# Designing a nanobody against a DUF2294 protein

The target is a DUF2294 domain-containing protein from Solirubrobacterales, and the sequence used here may be one domain of it.

Target sequence: MRSAISQAIVRIHAEYYGKGATQAKTYVWDNLVVTVLRDVLTVAERTLIEVDRADTVRDVRAKFQFSLEPTFRAAVERLTGRRVHSFMSQVDPGNGCGVEVFVLEPLAQGNDDDGPAAA

The site combines a helix face, the loop after it and neighbouring strands. The binder is a nanobody, numbered sequentially along its chain.

Starting sequence: QVQLVESGGGLVQAGGSLRLSCAASGFTFSDNDMYWYRQAPGKEREWVAAIDPEGGYTRYADSVKGRFTISRDNAKNTVYLQMNSLKPEDTAVYYCNVYAEDDDGWVRSYWGQGTQVTVSA

Modelled complex:
């Protein structure tokens, strides 16, 4: 499952940006799915960083990642069999890394009565 | 080690056909999507086709839909690209590609050396 999610995320990046990450790894903890990507920046994006416009890269990436949310969501829902509640995405232009975060809907449970004892 | 070896390229007249093959080793072929890309001189490498592990889901770039067919044989660890109705615009080096998981849990991109396809007018 983790490897299949990594492959799907990298595939979507490759098809949309014309360049996928060269490496990806997915972590799953209960209802949290995180895919870390390395080497995500296009040549154009690296050029903007060279002229001190990393803020522009971060902003534009956020917009493009949001436009891809339905595609990312569909892939993760198919591969996990669970619905995605929230999607978050960010790039670190300085290191060429990215992260895709999926918060899945919790599995059905009864009322929560554990109180506020533990954080 | 992941290895991808393309073959079947050559010179063909417009309207002709070619079948490309990519022999794969060093990873679990039947667990992975497989891809064809191409790169024309002076252009960026572009995606052409993809196929899922079981062969039931295929996707194509708009420029090749209806003319190209991707297929796979998991018993032979081989992916194919049947190219029909070839046009001079299809002239490129064609590459096989996979995103395969390494021992450290990272999924990485691997490429073959490519096979030249030349379509004459």
């Amino acid at each position: 499952m983790r490897s299949a999610i990594s492959q799907a995320i990298v595939r979507i990046h490759a098809e949309y940006y014309g360049k996928g990450a060269t490496q990806a790894k997915t972590y799953v903890w209960d209802n949290l799915v995180v895919t870390v990507l390395r080497d995500v920046l296009t040549v154009a994006e690296r050029t903007l960083i060279e002229v001190d416009r990393a803020d522009t890269v971060r902003d534009v990436r956020a917009k493009f990642q949001f436009s891809l949310e339905p595609t990312f969501r569909a892939a993760v829902e198919r591969l996990t069999g669970r619905r995605v509640h929230s999607f978050m995405s960010q790039v670190d232009p300085g290191n060429g890394c990215g992260v895709e975060v999926f918060v899945l809907e919790p599995l059905a449970q009864g009322n929560d009565d554990d109180g506020p004892a533990a954080a | 080690q992941v290895q991808l070896v393309e073959s079947g390229g050559g010179l063909v007249q417009a309207g002709g056909s070619l079948r490309l093959s990519c022999a794969a080793s060093g990873f679990t072929f039947s667990d992975n999507d497989m891809y064809w890309y191409r790169q024309a001189p002076g252009k960026e490498r572009e995606w052409v086709a993809a196929i899922d592990p079981e062969g039931g889901y295929t996707r194509y770039a708009d420029s090749v839909k209806g003319r190209f067919t991707i297929s796979r044989d998991n018993a032979k660890n081989t992916v194919y690209l049947q190219m029909n109705s070839l046009k001079p615009e299809d002239t490129a080096v064609y590459y096989c590609n996979v995103y395969a998981e390494d021992d450290d849990g990272w999924v990485r991109s691997y490429w073959g050396q490519g096979t030249q396809v030349t379509v004459s007018a």

The target's helix presents Ser3, Ser6, Gln7, Val10, Arg11, Ala14 and Glu15, and its loop leads through Gly20 and Ala21 into a strand carrying Thr22 to Lys25. Initially, the nanobody's CDR1 loop meets the helix, while CDR3 touches the helix and pairs with that strand through backbone hydrogen bonds.

All structures and outcomes here are computed, so they are plausible predictions that no measurement has confirmed. Each design is made from and compared with the baseline, the best design up to that point.

## Y35W

What happens when the binder's Tyr35, in CDR1, becomes a larger tryptophan?

Result: Y35W is predicted to be tolerated, ranking about level with the baseline, and is not kept. Tyr35 rests against the target's Arg11, and tryptophan also reaches the target's Ala14. The extra contact brings no evident benefit.

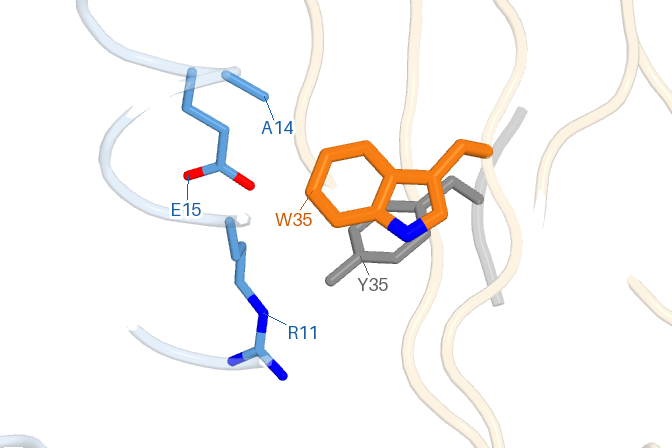
Y35W, with the old side chain in gray, the new one in orange and the target's Arg11, Ala14 and Glu15 in blue. Throughout, dashed lines are the polar contacts of just the one model drawn; only those that persist from model to model count as bonds in the text.

## W106E

How does the design fare with a charged glutamate replacing Trp106 in CDR3?

Result: W106E ranks higher and becomes the baseline. Tryptophan lies across the target's Gln23, Ala24, Lys25, Val36 and Arg38, whereas glutamate only grazes that patch. The binder's Tyr99 gains a backbone hydrogen bond to the target's Gln7, and the binder's Arg108 no longer sits near the target's like-charged Arg38. A better charge balance may outweigh the lost packing.

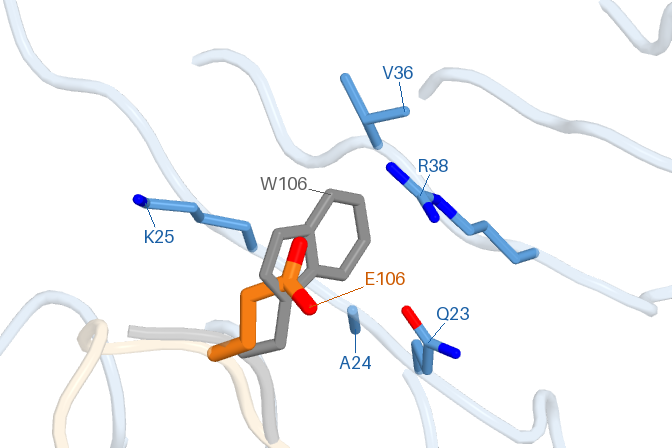
W106E beside the target's Gln23, Ala24, Lys25, Val36 and Arg38.

## Y99R

What follows when arginine takes the place of Tyr99 in CDR3?

Result: Y99R is predicted to be severely damaging and is dropped. Tyr99 packs against the target's Val10 and makes a backbone hydrogen bond to its Gln7. The mutant cannot be placed reliably on the target, so its contacts are unknown, but a flexible, charged chain is plausibly a poor substitute for a ring beside valine.

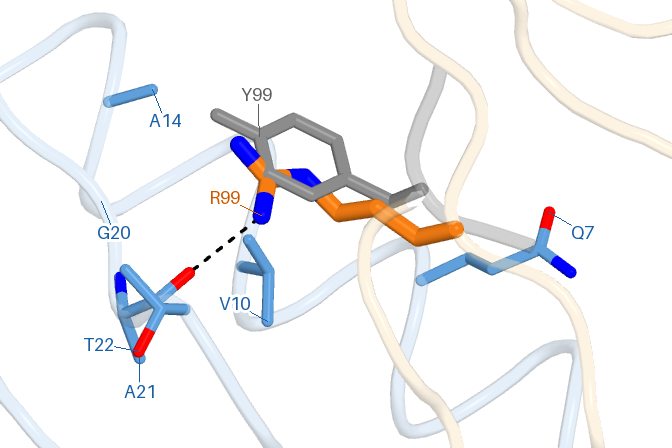
Y99R with the target's Gln7, Val10, Ala21 and Thr22.

## V107L

What is the effect of lengthening CDR3's Val107 to leucine?

Result: V107L is predicted to be advantageous and is carried forward. Valine contacts the target's Ser3, Ser6 and Gln7. Leucine trades the Ser3 contact for packing against the target's Ala24 and preserves the backbone pairing there, which suggests a better fit between helix and strand.

Elsewhere, the binder's Tyr37 gains a hydrogen bond to the target's Gly20 backbone, and binder residues Trp47 and Tyr57 settle against the target's Ala14 and Arg11, respectively. Among the contacts lost is the hydrogen bond from the binder's Asn32 to the target's Gln7.

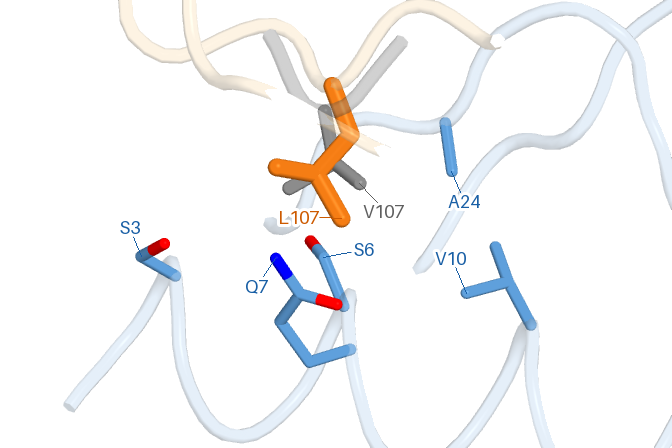
V107L among the target's Ser3, Ser6, Gln7, Val10 and Ala24.

## D33E, D52E, Y99L and E101L

What if aspartates in CDR1 and CDR2 lengthen to glutamate while two CDR3 residues become leucine?

Result: This design scores far below the baseline and is discarded. In the baseline, the binder's Asp33 forms a salt bridge with the target's Arg11, and its Tyr99 engages the target's Gln7, Val10 and Ala21. Binder residues Asp52 and Glu101 make only glancing contact. Losing Tyr99 is a reasonable suspect, but no dependable complex emerges and no mutation is isolated.

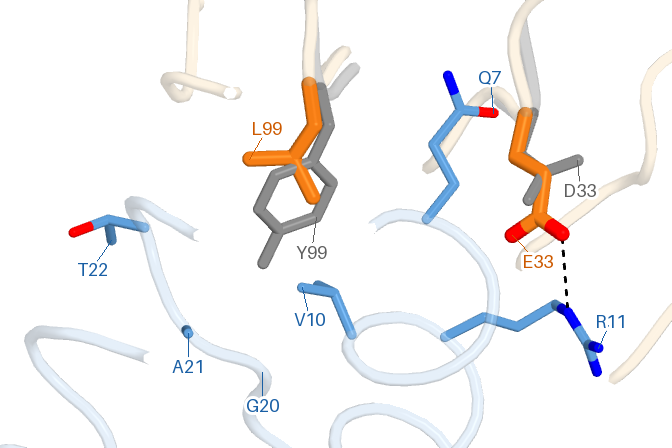
Y99L and D33E near the target's Gln7, Val10, Arg11 and Ala21.

## D52S, Y99L, L107S and R108Y

How does the binder rank with serines at 52 and 107, leucine at 99 and tyrosine at 108?

Result: The combination ranks lower, so the baseline stands. Leu99 still touches the target's Val10 but lacks tyrosine's hydrogen bonds. Ser107 keeps the backbone pairing with the target's Ala24 while losing the helix contacts. Tyr108 lies against the target's Gln23 as arginine does, and Ser52 finds no lasting partner. The losses at 99 and 107 may both contribute.

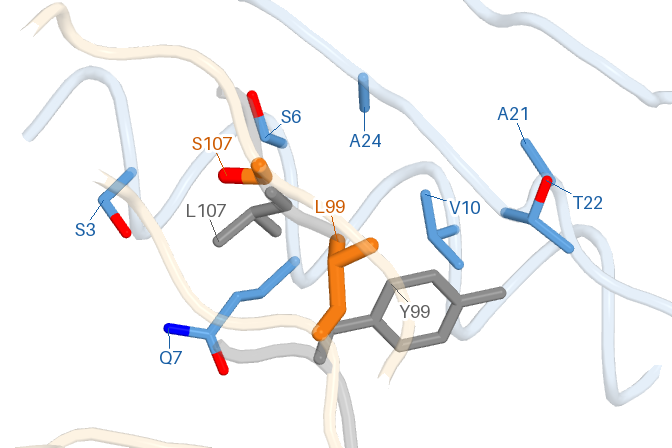
L107S and Y99L with the target's Ser6, Gln7, Val10, Ala21 and Ala24.

## R59K, E101L, E106V and L107K

What comes of putting lysines at binder positions 59 and 107 and making two CDR3 glutamates hydrophobic?

Result: The design underperforms badly in silico and is not kept. In the baseline, the binder's Arg59 rests on the target's Glu15, and its Glu106 now forms a salt bridge with the target's Arg38. Valine cannot make that bridge, and Lys107 brings charge to where leucine packs. Either could matter, but the mutant's placement is too uncertain to tell.

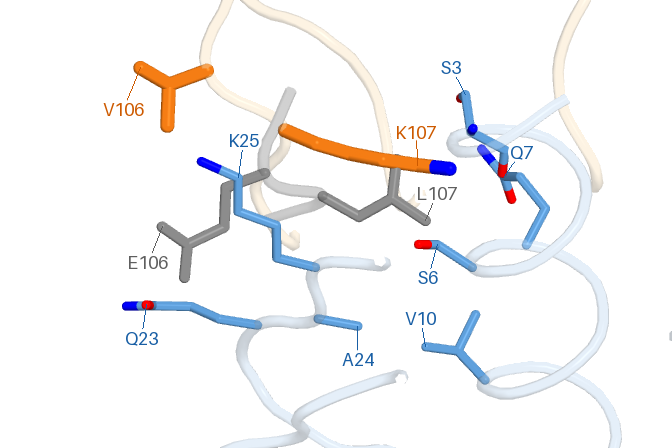
L107K and E106V, laid onto the earlier design's pose, with the target's Ser6, Gln7, Gln23, Ala24 and Lys25.

## L107Y

How does an aromatic tyrosine compare with leucine at binder position 107?

Result: L107Y ranks far lower, and leucine stays. Leucine fits against the target's Ser6, Gln7 and Ala24, while the tyrosine design yields no trustworthy bound structure. The space between helix and strand may be too small for a rigid ring.

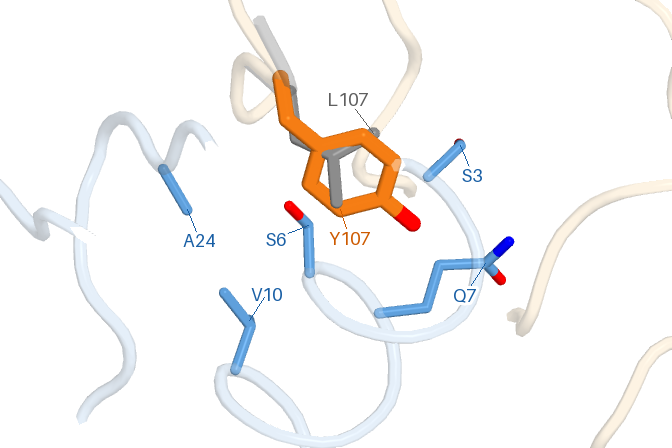
L107Y among the target's Ser3, Ser6, Gln7, Val10 and Ala24.

## D33E, Y35F, L107D and R108E

What happens when two conservative CDR1 mutations accompany two new acidic residues in CDR3?

Result: The set is predicted to be highly damaging and is rejected. Glu33 and Phe35 preserve the contacts with the target's Arg11, and Glu108 adds a hydrogen bond to the target's Gln23. Asp107 keeps its backbone pairing and bonds to the target's Ser3, but loses leucine's packing against the target's Gln7 and Ala24. Partly burying a charge there could be costly, although the mutations cannot be judged separately.

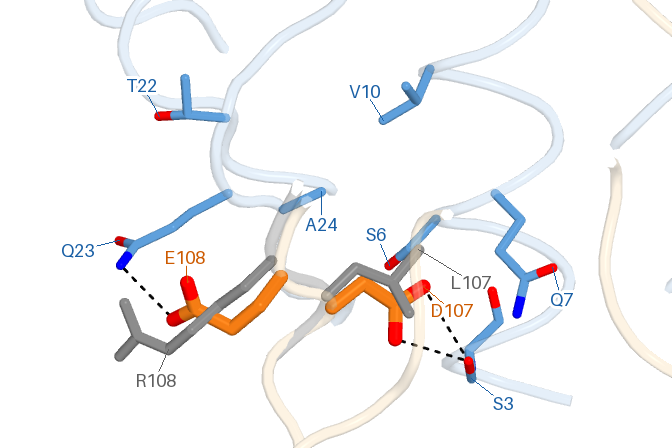
L107D and R108E with the target's Ser3, Ser6, Gln7, Gln23 and Ala24.

## Y35W with Glu106 and Leu107

What does tryptophan at binder position 35 do in the present baseline?

Result: This time Y35W scores below the baseline, and tyrosine remains. Tryptophan again reaches the target's Ala14 as well as Arg11. However, the binder's Trp47 loses its contact with Ala14, and its Tyr37 loses the bond to the target's Gly20. The larger ring seems to disturb framework contacts that the starting design lacks.

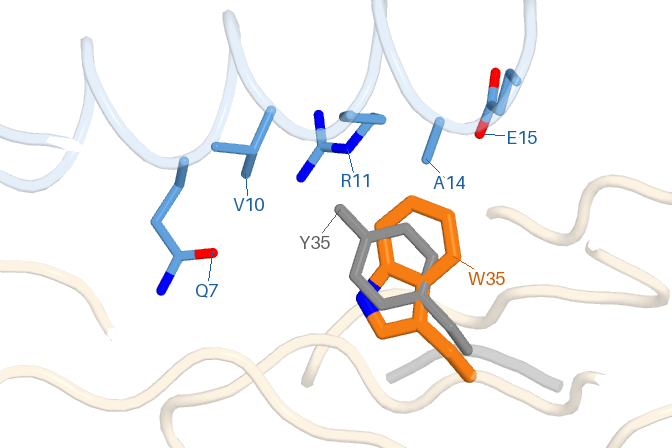
Y35W beside the target's Val10, Arg11, Ala14 and Glu15.

## D52I

What if CDR2's Asp52 becomes a hydrophobic isoleucine?

Result: D52I leaves the ranking essentially unchanged and is not adopted. Both side chains merely brush the target's Arg11, which may explain the indifference. The binder's Tyr57 stops packing against that arginine, with no clear net cost.

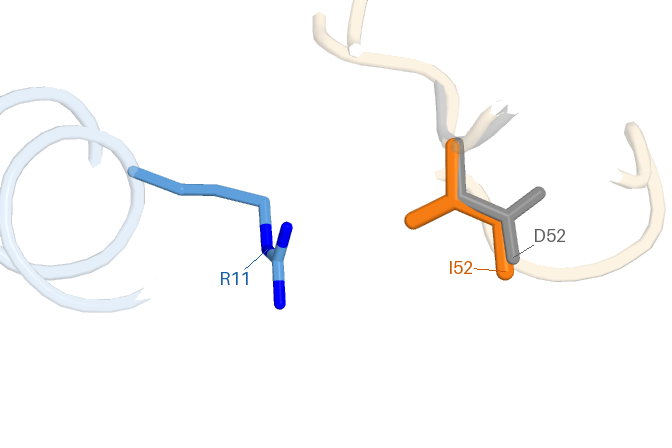
D52I next to the target's Arg11.

## Y57D, E106W, R108I and S109G

How does the binder fare with aspartate at 57, tryptophan back at 106, isoleucine at 108 and glycine at 109?

Result: This design outperforms the baseline in silico, and all four mutations are carried forward. In CDR2, Asp57 replaces tyrosine's packing against the target's Arg11 with a salt bridge and a backbone hydrogen bond. Trp106 gives up the salt bridge to the target's Arg38 but again covers the broad strand patch. Ile108 maintains contact with the target's Gln23, and Gly109 retains the backbone pairing with the target's Thr22.

With the binder's Arg108 gone, tryptophan may supply its packing without the earlier charge repulsion. That would fit the gain from W106E too, but no single mutation can be credited.

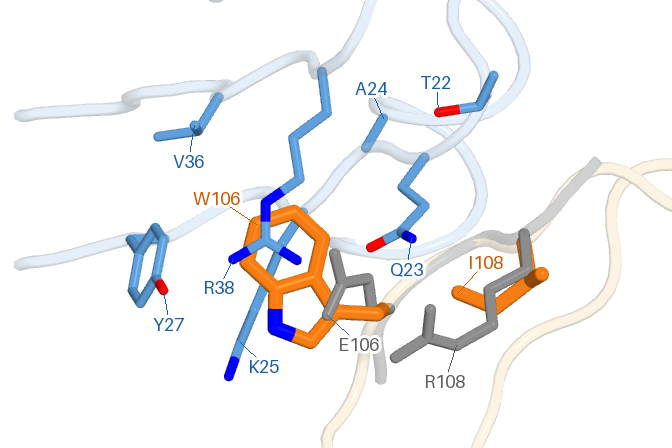
E106W and R108I with the target's Gln23, Ala24, Lys25, Val36 and Arg38.

## N32D

What is the effect of turning CDR1's Asn32 into its acidic counterpart?

Result: N32D is predicted to be neutral, and the baseline is retained. Asn32 once more hydrogen bonds to the target's Gln7 in this baseline. Aspartate, similar in shape, does the same, so the added charge appears to matter little.

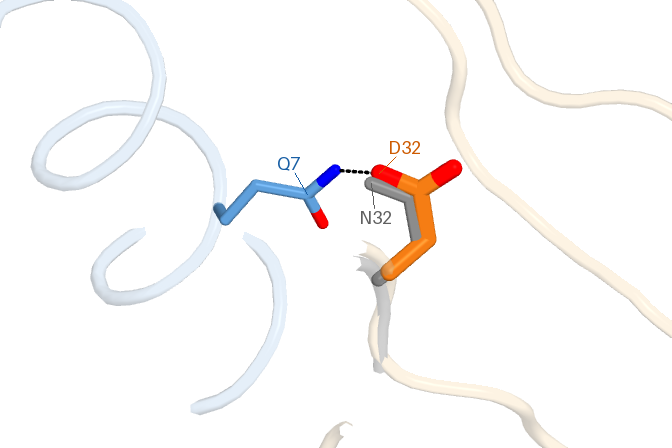
N32D next to the target's Gln7.

## I108V

What follows from shortening CDR3's Ile108 to valine?

Result: I108V scores about the same, and isoleucine stays. Both branched side chains lean on the target's Gln23, suggesting that the extra carbon adds little.

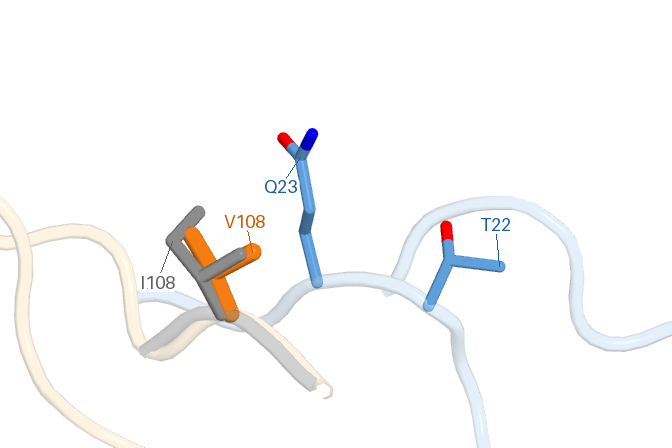
I108V beside the target's Thr22 and Gln23.

## Y99P

How does proline compare with tyrosine at binder position 99?

Result: Y99P is predicted to bind much more weakly and is dropped. Tyrosine packs against the target's Val10 and Ala21 and hydrogen bonds to its Gln7 and the Ala21 backbone. Proline scarcely reaches Gln7 and Val10. New polar contacts elsewhere, including a salt bridge from the binder's Arg59 to the target's Glu15, apparently cannot compensate.

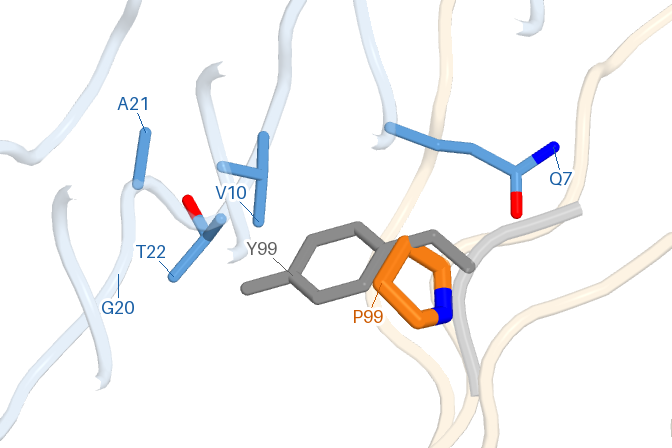
Y99P with the target's Gln7, Val10, Gly20, Ala21 and Thr22.

## Y99W

What if binder position 99 stays aromatic, as tryptophan?

Result: Y99W ranks far below the baseline, so tyrosine is retained. Tryptophan contacts the target's Val10 and Thr22 but makes neither of tyrosine's hydrogen bonds. The binder also loses Asp33's salt bridge and Tyr35's packing with the target's Arg11, along with Tyr37's bond to the target's Gly20. Tyrosine's particular size and hydroxyl group probably both count.

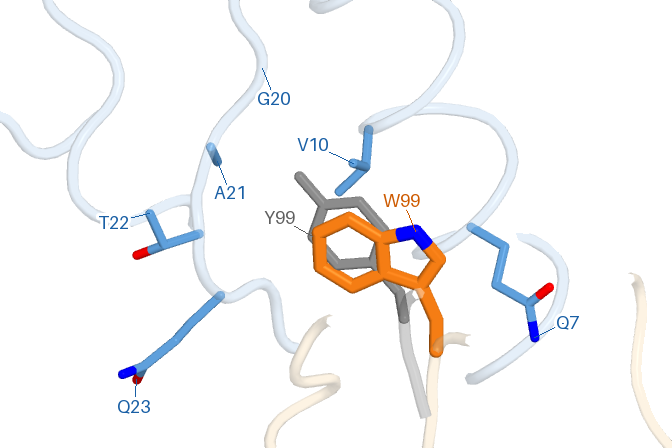
Y99W with the target's Gln7, Val10, Gly20, Ala21 and Thr22.

## D33N

What happens when CDR1's Asp33 becomes an uncharged asparagine?

Result: D33N is predicted to be tolerated, with no real change in rank, and is not kept. A hydrogen bond replaces the salt bridge to the target's Arg11. It may suffice because the binder's Asp57 also offers that arginine a negative charge.

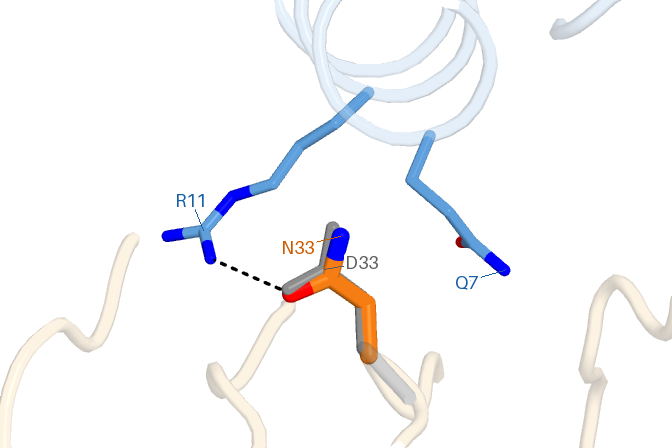
D33N near the target's Gln7 and Arg11.

## What this target wants from a binder

The best design overall carries Y57D, V107L, R108I and S109G. It ranks far above the starting nanobody, and its interface is predicted with confidence.

Final sequence: QVQLVESGGGLVQAGGSLRLSCAASGFTFSDNDMYWYRQAPGKEREWVAAIDPEGGDTRYADSVKGRFTISRDNAKNTVYLQMNSLKPEDTAVYYCNVYAEDDDGWLIGYWGQGTQVTVSA

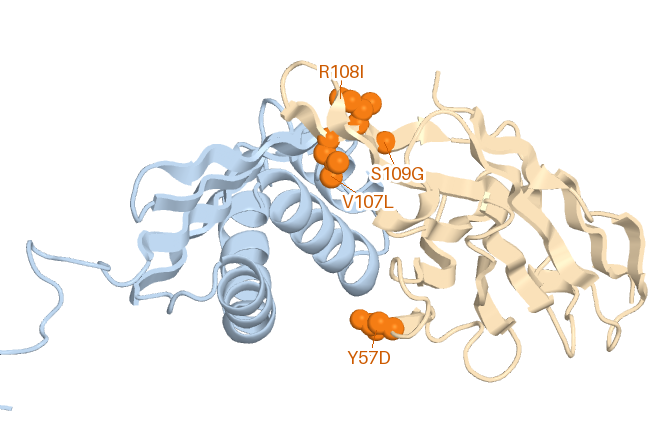
The whole final complex, with the target in pale blue, the binder in pale orange and side chains that differ from the start as orange spheres.

The predictions favor a CDR3 that pairs its backbone with the target's Thr22 and Ala24 while packing against the helix. Binder position 99 prefers tyrosine, which links the target's helix and loop. Position 107 does best with leucine, a medium-sized aliphatic residue. Trp106 covers the target's strands in the best design, although glutamate ranks higher there in the starting background, which has Arg108. At position 108, isoleucine and valine serve about equally.

Around the target's Arg11, the favored design places Asp33, Tyr35 and Asp57, with asparagine acceptable at 33. Binder positions 32 and 52 tolerate the single mutations tried. The binder's framework also takes part, with Tyr37 and Trp47 bonding to the backbone of the target's loop.

The predictions argue against arginine, proline or tryptophan at 99, tyrosine at 107, and tryptophan at 35 once the framework contacts have formed. Leucine at 99 and serine, lysine or aspartate at 107 also look unfavorable, though that evidence comes only from combined mutations.